Biochemist: Our target is bacterial NADH-quinone oxidoreductase subunit E, a component of respiratory complex I.

Its sequence is: MTEQTLGAILDTYGHEPRCLVEVLQDVQHAEGYISEDAITTVCEDLGVPLMEAYRVARFYKAFSLAPRGKHVVTVCDGTACHVRGTPRLFDDVCGQLGIVPGETTDDGLFTLESVNCLGACALGPVVVIDGVYHDRVTPGKLRTLVDGVRNAGEEVGADA

The starting minibinder is: SPYYIEKRELYRELLPFLRFTFRIMKVNPKYRSEEMYKEIADVVKEILGDYAKDLSKEELVELFKELADSENPDEAAEEFVEKVLSQ

Computed backbone of the complex, before any changes:
């Protein structure tokens, strides 16, 4: 987001601290997420504490504090899951990607999301990648899936 | 076990918050202030709830000071979470 665009958003709302949510909504729409530079600039301009802005940005599910990755990985977080091994799979996914839910890998390839239940009780541990369900996922299978997406991404630039 | 699940939920909420704050302090040194560390500590205690009953705000502020100059903000965030959840 350019500083000119962010300035226009702030002008729209009269630089009013009470418009924090609306400002963040326009930032989200303009860039697809709320960057560190954007949220700090907003806070400095509005005179709002950074932690207040953080709480707002985390409260509303429509907001994202990380850019969206090229691929979305969804895993069950195990809180209501009937599938054995799901908590271990969740840890493996976070570990292999180096991120937690709501984040995007540094290379911009993967955004990790979590849900309370994928509804796949009979399929063993499940991970969803770009809407495709992968069942009975072991750490080795997970590594193969992740590496496979990376390799396909290198070739996809030619196939558009 | 309920304890294992509860600690993992705390990890999942706390780590993104700390990565966010350490990343901001890495690129914006004006947020490296005692007042900011106190505000961050308040949010950490809100996330931890009863898990933090034996952790003082002052201890959290000192841990933040110790880690704020780290060259790798994501590693600092992980170390913070590990120290806090090892209680």
């Amino acid at each position: 987001m350019t500083e000119q665009t962010l300035g226009a958003i702030l002008d729209t709302y009269g630089h009013e601290p009470r418009c924090l949510v609306e400002v963040l909504q326009d930032v989200q729409h303009a860039e697809g997420y709320i960057s560190e530079d954007a949220i700090t600039t907003v806070c400095e301009d509005l005179g709002v504490p950074l932690m207040e802005a953080y709480r707002v940005a985390r409260f509303y599910k429509a907001f994202s504090l990380a850019p969206r990755g090229k691929h979305v990985v969804t895993v069950c977080d195990g809180t209501a899951c009937h599938v054995r091994g799901t908590p271990r799979l969740f840890d493996d996914v976070c570990g292999q990607l180096g991120i937690v839910p709501g984040e995007t890998t540094d290379d911009g390839l993967f955004t990790l999301e979590s849900v309370n239940c994928l509804g796949a009780c009979a399929l063993g541990p499940v991970v969803v990648i770009d809407g495709v369900y992968h069942d009975r996922v072991t750490p080795g299978k997970l590594r193969t899936l992740v590496d496979g997406v990376r390799n396909a991404g290198e070739e996809v630039g030619a196939d558009a | 076990s309920p304890y294992y699940i509860e600690k993992r939920e705390l990890y999942r909420e706390l780590l993104p918050f700390l990565r966010f704050t350490f990343r901001i302090m890495k690129v914006n040194p004006k947020y490296r202030s005692e007042e900011m560390y106190k505000e961050i500590a308040d949010v950490v205690k809100e996330i931890l709830g009863d898990y933090a009953k034996d952790l003082s705000k002052e201890e959290l502020v000192e841990l933040f000071k110790e880690l704020a100059d780290s060259e790798n903000p994501d590693e600092a965030a992980e170390e913070f979470v590990e120290k806090v959840l090892s209680q």

What is the site like?

Structural biologist: The target offers a hydrophobic patch of I39, L50, M51, Y54 and L65, with F90 farther along and charged E44, R55, D91 and E103 around them. The binder's first helix lays F17, F20 and I24 on the patch, while its second helix covers target M51. All structures and binding effects here are computed estimates, untested by experiment.

Biochemist: If the V43F variant of the binder were made, would it lose grip on the target?

Structural biologist: No, its predicted grip would tighten. In the second helix, valine reaches only target M51, whereas phenylalanine also meets Y54 and R55. The larger ring probably covers more of the patch. This becomes the baseline, the design that the next round builds on.

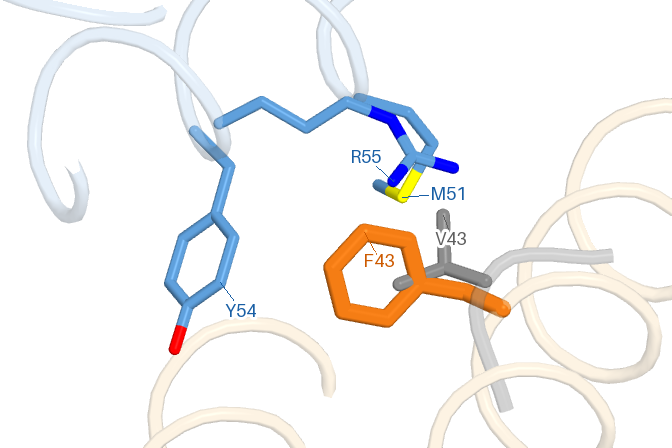
V43F beside target M51, Y54 and R55, with the old side chain gray, the new one orange and target residues blue. In every panel, a dashed line is a polar contact in that particular model; only those that persist from model to model count as bonds in the text.

Biochemist: Is the F17Y+F43Y variant a weaker or stronger partner?

Structural biologist: Weaker, the prediction suggests, so the baseline stands. Binder position 17 keeps its contacts with target M51 and Y54, but position 43 loses Y54. Neither added hydroxyl gains a hydrogen bond to the target, though I cannot separate their effects.

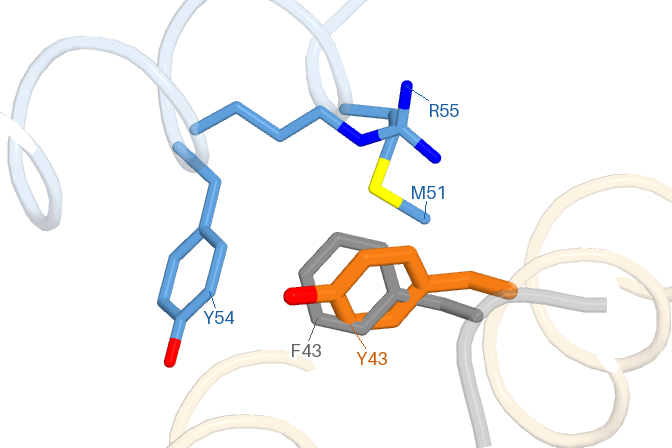
F43Y with target M51, Y54 and R55.

Biochemist: Does E9V+F20Y+Y31M+E46Q render the binder less effective?

Structural biologist: Yes, far less effective in the model, with no reliable placement on the target. In the baseline, which we keep, binder F20 sits in the hydrophobic patch, Y31 lies against target T40 and L50, and E46 pairs with target R55. Binder E9 has no lasting contact. Any of several disruptions could be responsible.

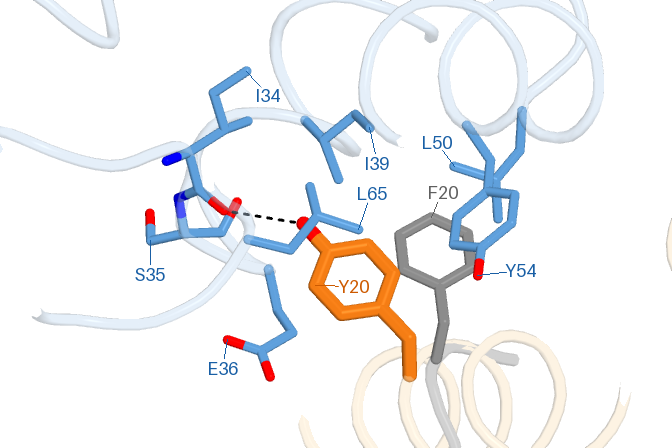
F20Y among target I39, L50, Y54 and L65.

Biochemist: Tell me whether R8F+Y11W+I24K+Y31S raises, lowers or preserves binding.

Structural biologist: It lowers predicted binding sharply and is dropped. No trustworthy complex emerges, so I can only reason from the old contacts. R8F removes a salt bridge to target D91, Y11W adds bulk by target V100, and I24K and Y31S put charged or small polar groups where the binder covered target T40 and L50.

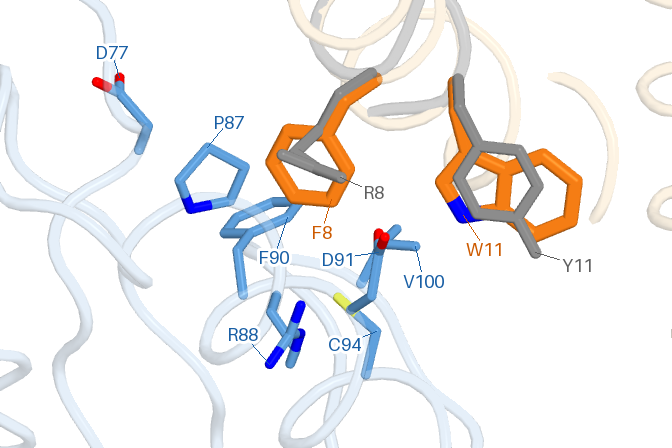
R8F+Y11W laid onto the earlier pose, near target F90, D91 and V100.

Biochemist: Does R23T+K30E help or hurt?

Structural biologist: It is predicted to hurt badly, leaving the binder's position uncertain and the baseline unchanged. Binder R23 rested against target E36, and K30, in the following loop, paired with target E44. Removing positive charges and adding a negative one plausibly suits this acidic edge poorly.

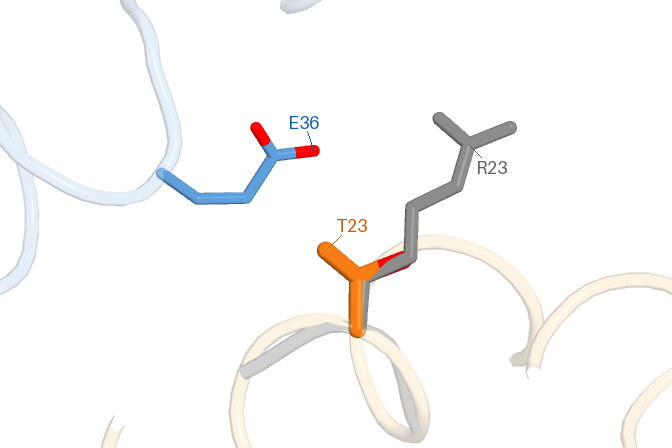
R23T laid onto the earlier pose beside target E36.

Biochemist: Explain briefly how I5Y+P16L+F17Y+N28K changes binding.

Structural biologist: It boosts predicted binding and becomes the baseline. Binder N28 only grazed target T40 and E44; lysine hydrogen-bonds to the former and forms a salt bridge with the latter. Binder Y17 now hydrogen-bonds to the backbone of target R58, position 16 trades target R58 and V100 for L65, and binder Y5 makes no steady contact. The pose shifts, costing binder R8 its bridge to target D91. F17Y was in a losing pair earlier, so context may matter, and no single mutation earns the credit.

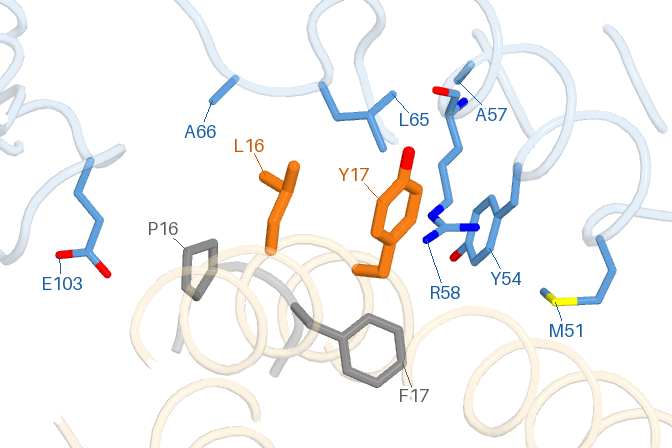
F17Y+P16L near target M51, Y54, R58 and L65.

Biochemist: Would a Y4N+R12L+L15I+F43Y variant lose its grip?

Structural biologist: No, its modelled grip would tighten, and we carry it forward. Binder position 12 exchanges a hydrogen bond with target S114 for nonpolar contact with F90 and V100, natural neighbors for leucine. The pose shifts again, and binder Y3 and Y5 hydrogen-bond to target D91 and the G78 backbone, respectively. Binder positions 4 and 15 make no steady contact, and 43 loses target Y54 and R58, so some mutations may be passengers.

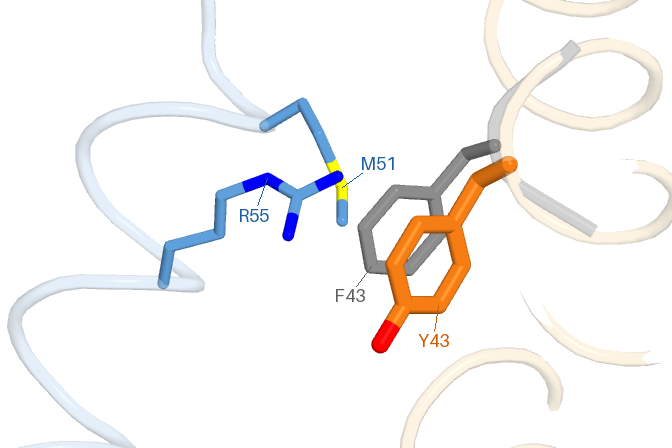
F43Y by target M51 and R55, with the old binder laid onto the new pose.

Biochemist: Does Y5N+I24R+K28E+Y43L make a weaker or stronger partner?

Structural biologist: Much weaker by prediction, with no dependable pose, so it is set aside. K28E reverses a charge that paired with target D37, and I24R brings a charge toward target L50. The binder also loses the rings lying against target P87 and M51. Both repulsion and poorer packing are plausible.

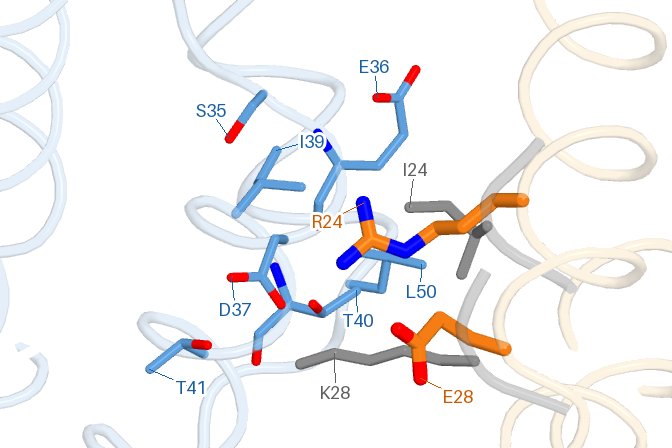
I24R+K28E laid onto the earlier pose, near target E36, D37, T40 and L50.

Biochemist: Is the binder less effective with Y5H+L12Q+F20Y+Y43A?

Structural biologist: Yes, it is computed to be far less effective, and the baseline holds. Binder Y20 gains a hydrogen bond to the backbone of target I34 but leaves L50. Binder H5 loses target T79 and P87, Q12 swaps target V100 for P101, and A43 cannot reach target R55. A new hydrogen bond apparently need not repay lost packing.

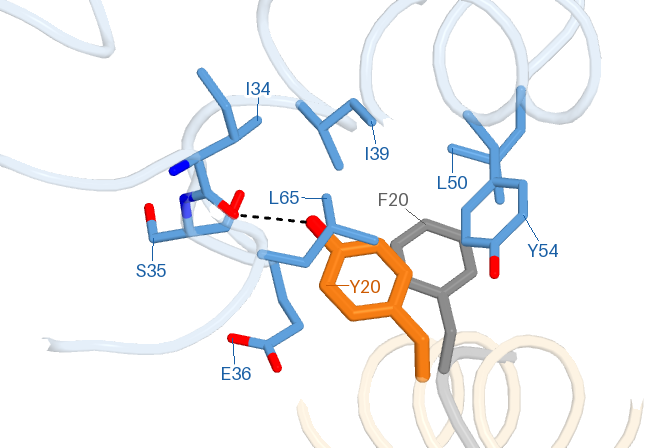
F20Y with target I34, I39, L50, Y54 and L65.

Biochemist: Does E39P raise, lower or preserve binding?

Structural biologist: It greatly lowers expected binding, so E39 stays. That binder glutamate leans on target M51, while proline makes no lasting contact. Proline also lacks the backbone NH used in helical hydrogen bonding and may disturb the second helix. That could explain more distant losses, such as binder F20 parting from target L50.

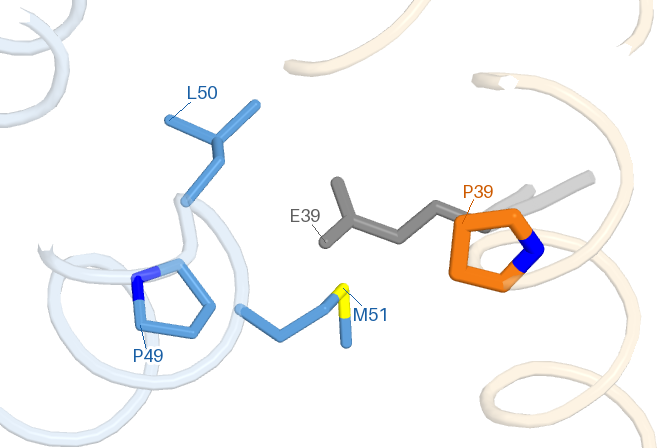
E39P beside target P49, L50 and M51.

Biochemist: And R23G, does it help or hurt?

Structural biologist: It hurts severely in the prediction and is not kept. Arginine lies along target E36 and forms a salt bridge with it; glycine hardly reaches it. Contacts gained elsewhere do not compensate. The lost charge pair is a likely cause, although glycine may also destabilize the first helix.

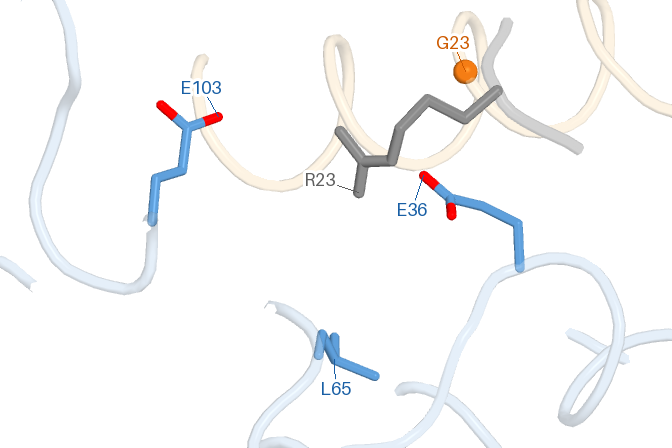
R23G with target E36, L65 and E103.

Biochemist: How does L12R+Y17L+R19K+Y43V change binding?

Structural biologist: It erodes modelled binding, so the baseline remains. Binder position 12 leaves target F90 and V100, K19 fails to keep the salt bridge to target E103, and V43 loses target R55. Binder L17 retains the tyrosine's contacts, but Y3 and Y5 lose their hydrogen bonds to the target. The damage seems spread along the interface.

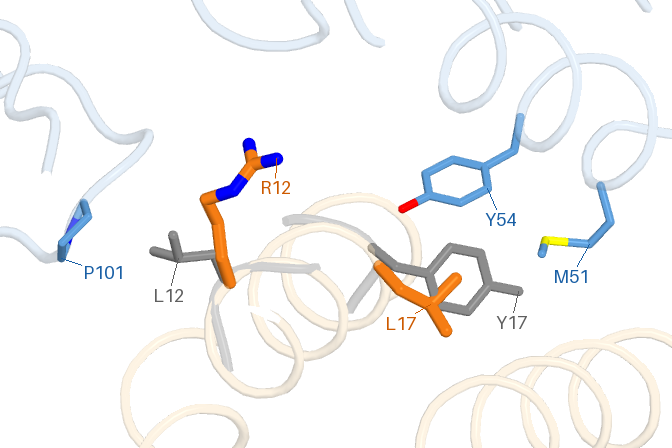
L12R+Y17L near target M51, Y54 and P101, with the old binder laid onto the new pose.

Biochemist: Would L16F+K28R loosen the binder's grip?

Structural biologist: No, the grip is predicted to tighten, giving a new baseline. Binder L16 touched target R58, V100 and E103; phenylalanine keeps these and adds Y54, L65 and G102. Binder R28 retains the bridge to target D37 and hydrogen bonds to T40 and T41, while also engaging E44 and the D37 backbone. The broad ring and arginine's forked, charged tip may both contribute.

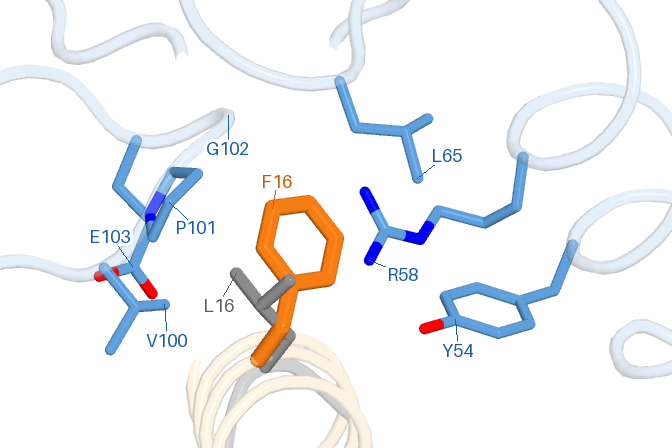
L16F among target Y54, R58, L65, V100 and E103.

Biochemist: Is R23F+V27D+R28Y+E46S a weaker or stronger partner?

Structural biologist: Far weaker, it appears from the model, which finds no convincing placement, so we discard it. The binder arginines paired with target E36, D37 and E44, and binder E46 with target R55. This round removes those pairings and puts an aspartate where valine touched target E36, probably spoiling the charge match.

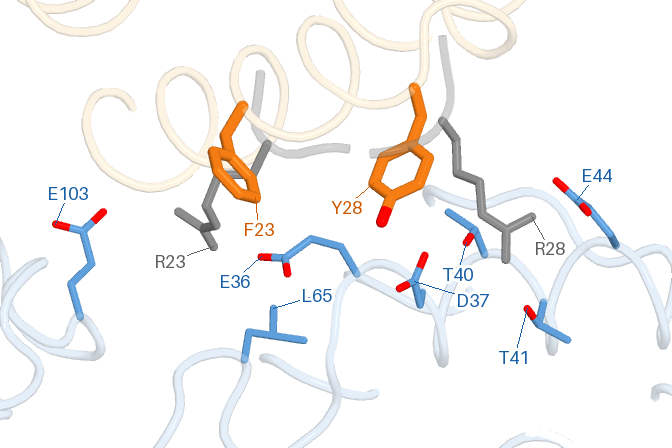
R28Y+R23F laid onto the earlier pose, near target E36, D37, T40 and E44.

Biochemist: Does F20Y+I24N make the binder less effective?

Structural biologist: Yes, predicted binding is much poorer, and neither mutation is retained. The binder adopts a different pose, with Y20 against target T40 and L50, away from I39, Y54 and L65. Position 24 loses its hold on target E36, T40 and L50. Together, the original nonpolar side chains seem to keep the first helix seated.

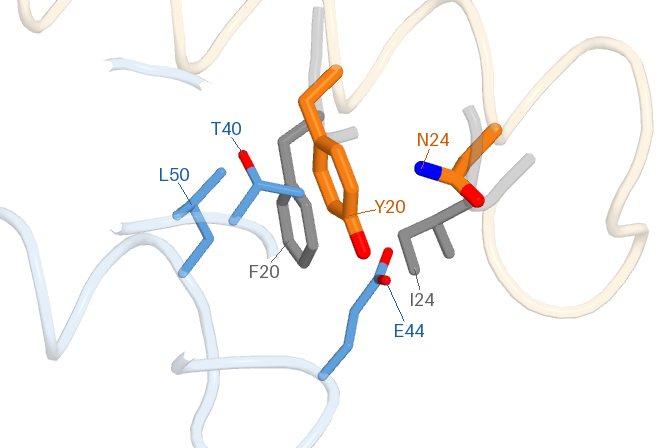
F20Y+I24N near target T40, E44 and L50, with the old binder laid onto the new pose.

Biochemist: Say whether F16H raises, lowers or preserves binding.

Structural biologist: It lowers computed binding steeply, so F16 stays. Histidine hydrogen-bonds to target Y54 and R58 but gives up L65, V100, G102 and E103. As a lone mutation, it suggests that broad nonpolar coverage matters more here than added polar bonds.

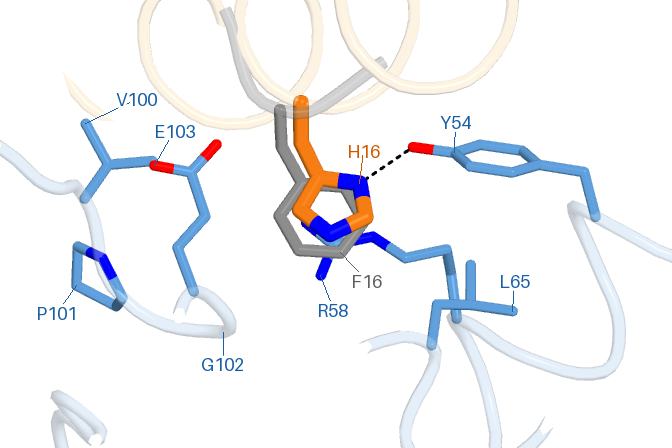
F16H with target Y54, R58, L65 and V100.

Biochemist: Does Y17M+R19M help or hurt?

Structural biologist: It hurts predicted binding greatly, and we keep the baseline. Binder M17 still touches target M51 and Y54, but uncharged M19 cannot replace the salt bridge to target E103. Binder Y3 and Y5 also lose their hydrogen bonds. The missing bridge may matter, though the lost ring could too.

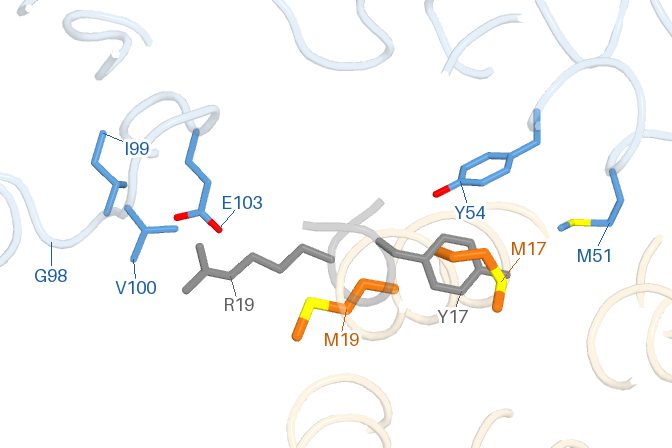
Y17M+R19M near target M51, Y54 and E103.

Biochemist: Briefly, how does F20A change binding?

Structural biologist: It erodes predicted binding drastically, leaving no credible bound arrangement, and is rejected. Binder F20 nestles among target I39, L50, Y54 and L65. Alanine's methyl group presumably leaves that space unfilled, which points to F20 as an anchor.

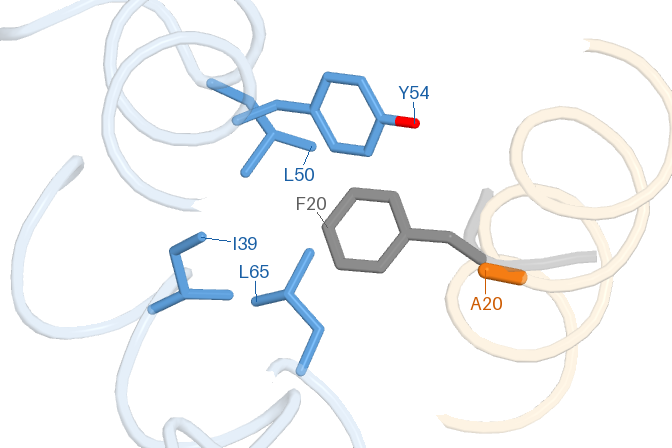
F20A laid onto the earlier pose among target I39, L50, Y54 and L65.

Biochemist: Which design comes out best overall?

Structural biologist: The baseline reached with L16F+K28R, which has a confidently modelled interface and is predicted to bind far better than the start. Altogether it carries Y4N+I5Y+R12L+L15I+P16F+F17Y+N28R+V43Y.

Its sequence is: SPYNYEKRELYLELIFYLRFTFRIMKVRPKYRSEEMYKEIADYVKEILGDYAKDLSKEELVELFKELADSENPDEAAEEFVEKVLSQ

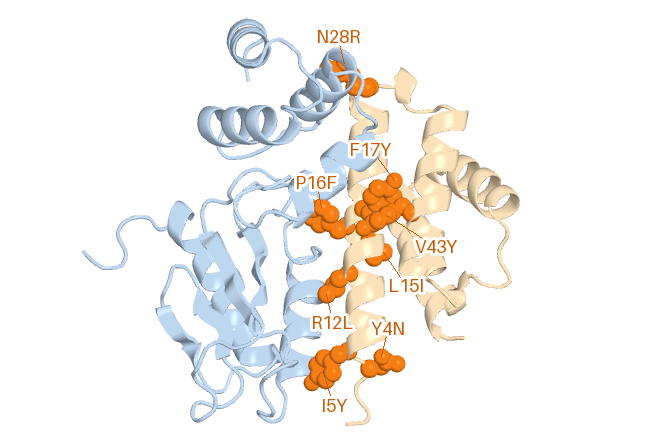
The final complex, with the target pale blue, the binder pale orange and side chains that differ from the start as orange spheres.

Biochemist: So what does this target want from a binder?

Structural biologist: The predictions favor a hydrophobic center, with binder F16 and F20 against target Y54 and L65. They also favor an aromatic ring at binder position 43 over target M51 and R55, without establishing tyrosine as better than phenylalanine. Binder L12, Y17 and I24 extend the packing, and Y3 and Y5 add hydrogen bonds, though their individual worth is unresolved.

Around that center, they favor complementary charges: binder R23 for target E36, R28 for target D37 and E44, and R19 for target E103, plus binder K30 and E46 facing target E44 and R55. Of these, only R23 is tested alone.

They disfavor shrinking binder F20, making the center more polar even when that gains a hydrogen bond, placing acids opposite the target's acidic edge, and replacing the helical contacts at binder positions 23 and 39 with glycine and proline, respectively.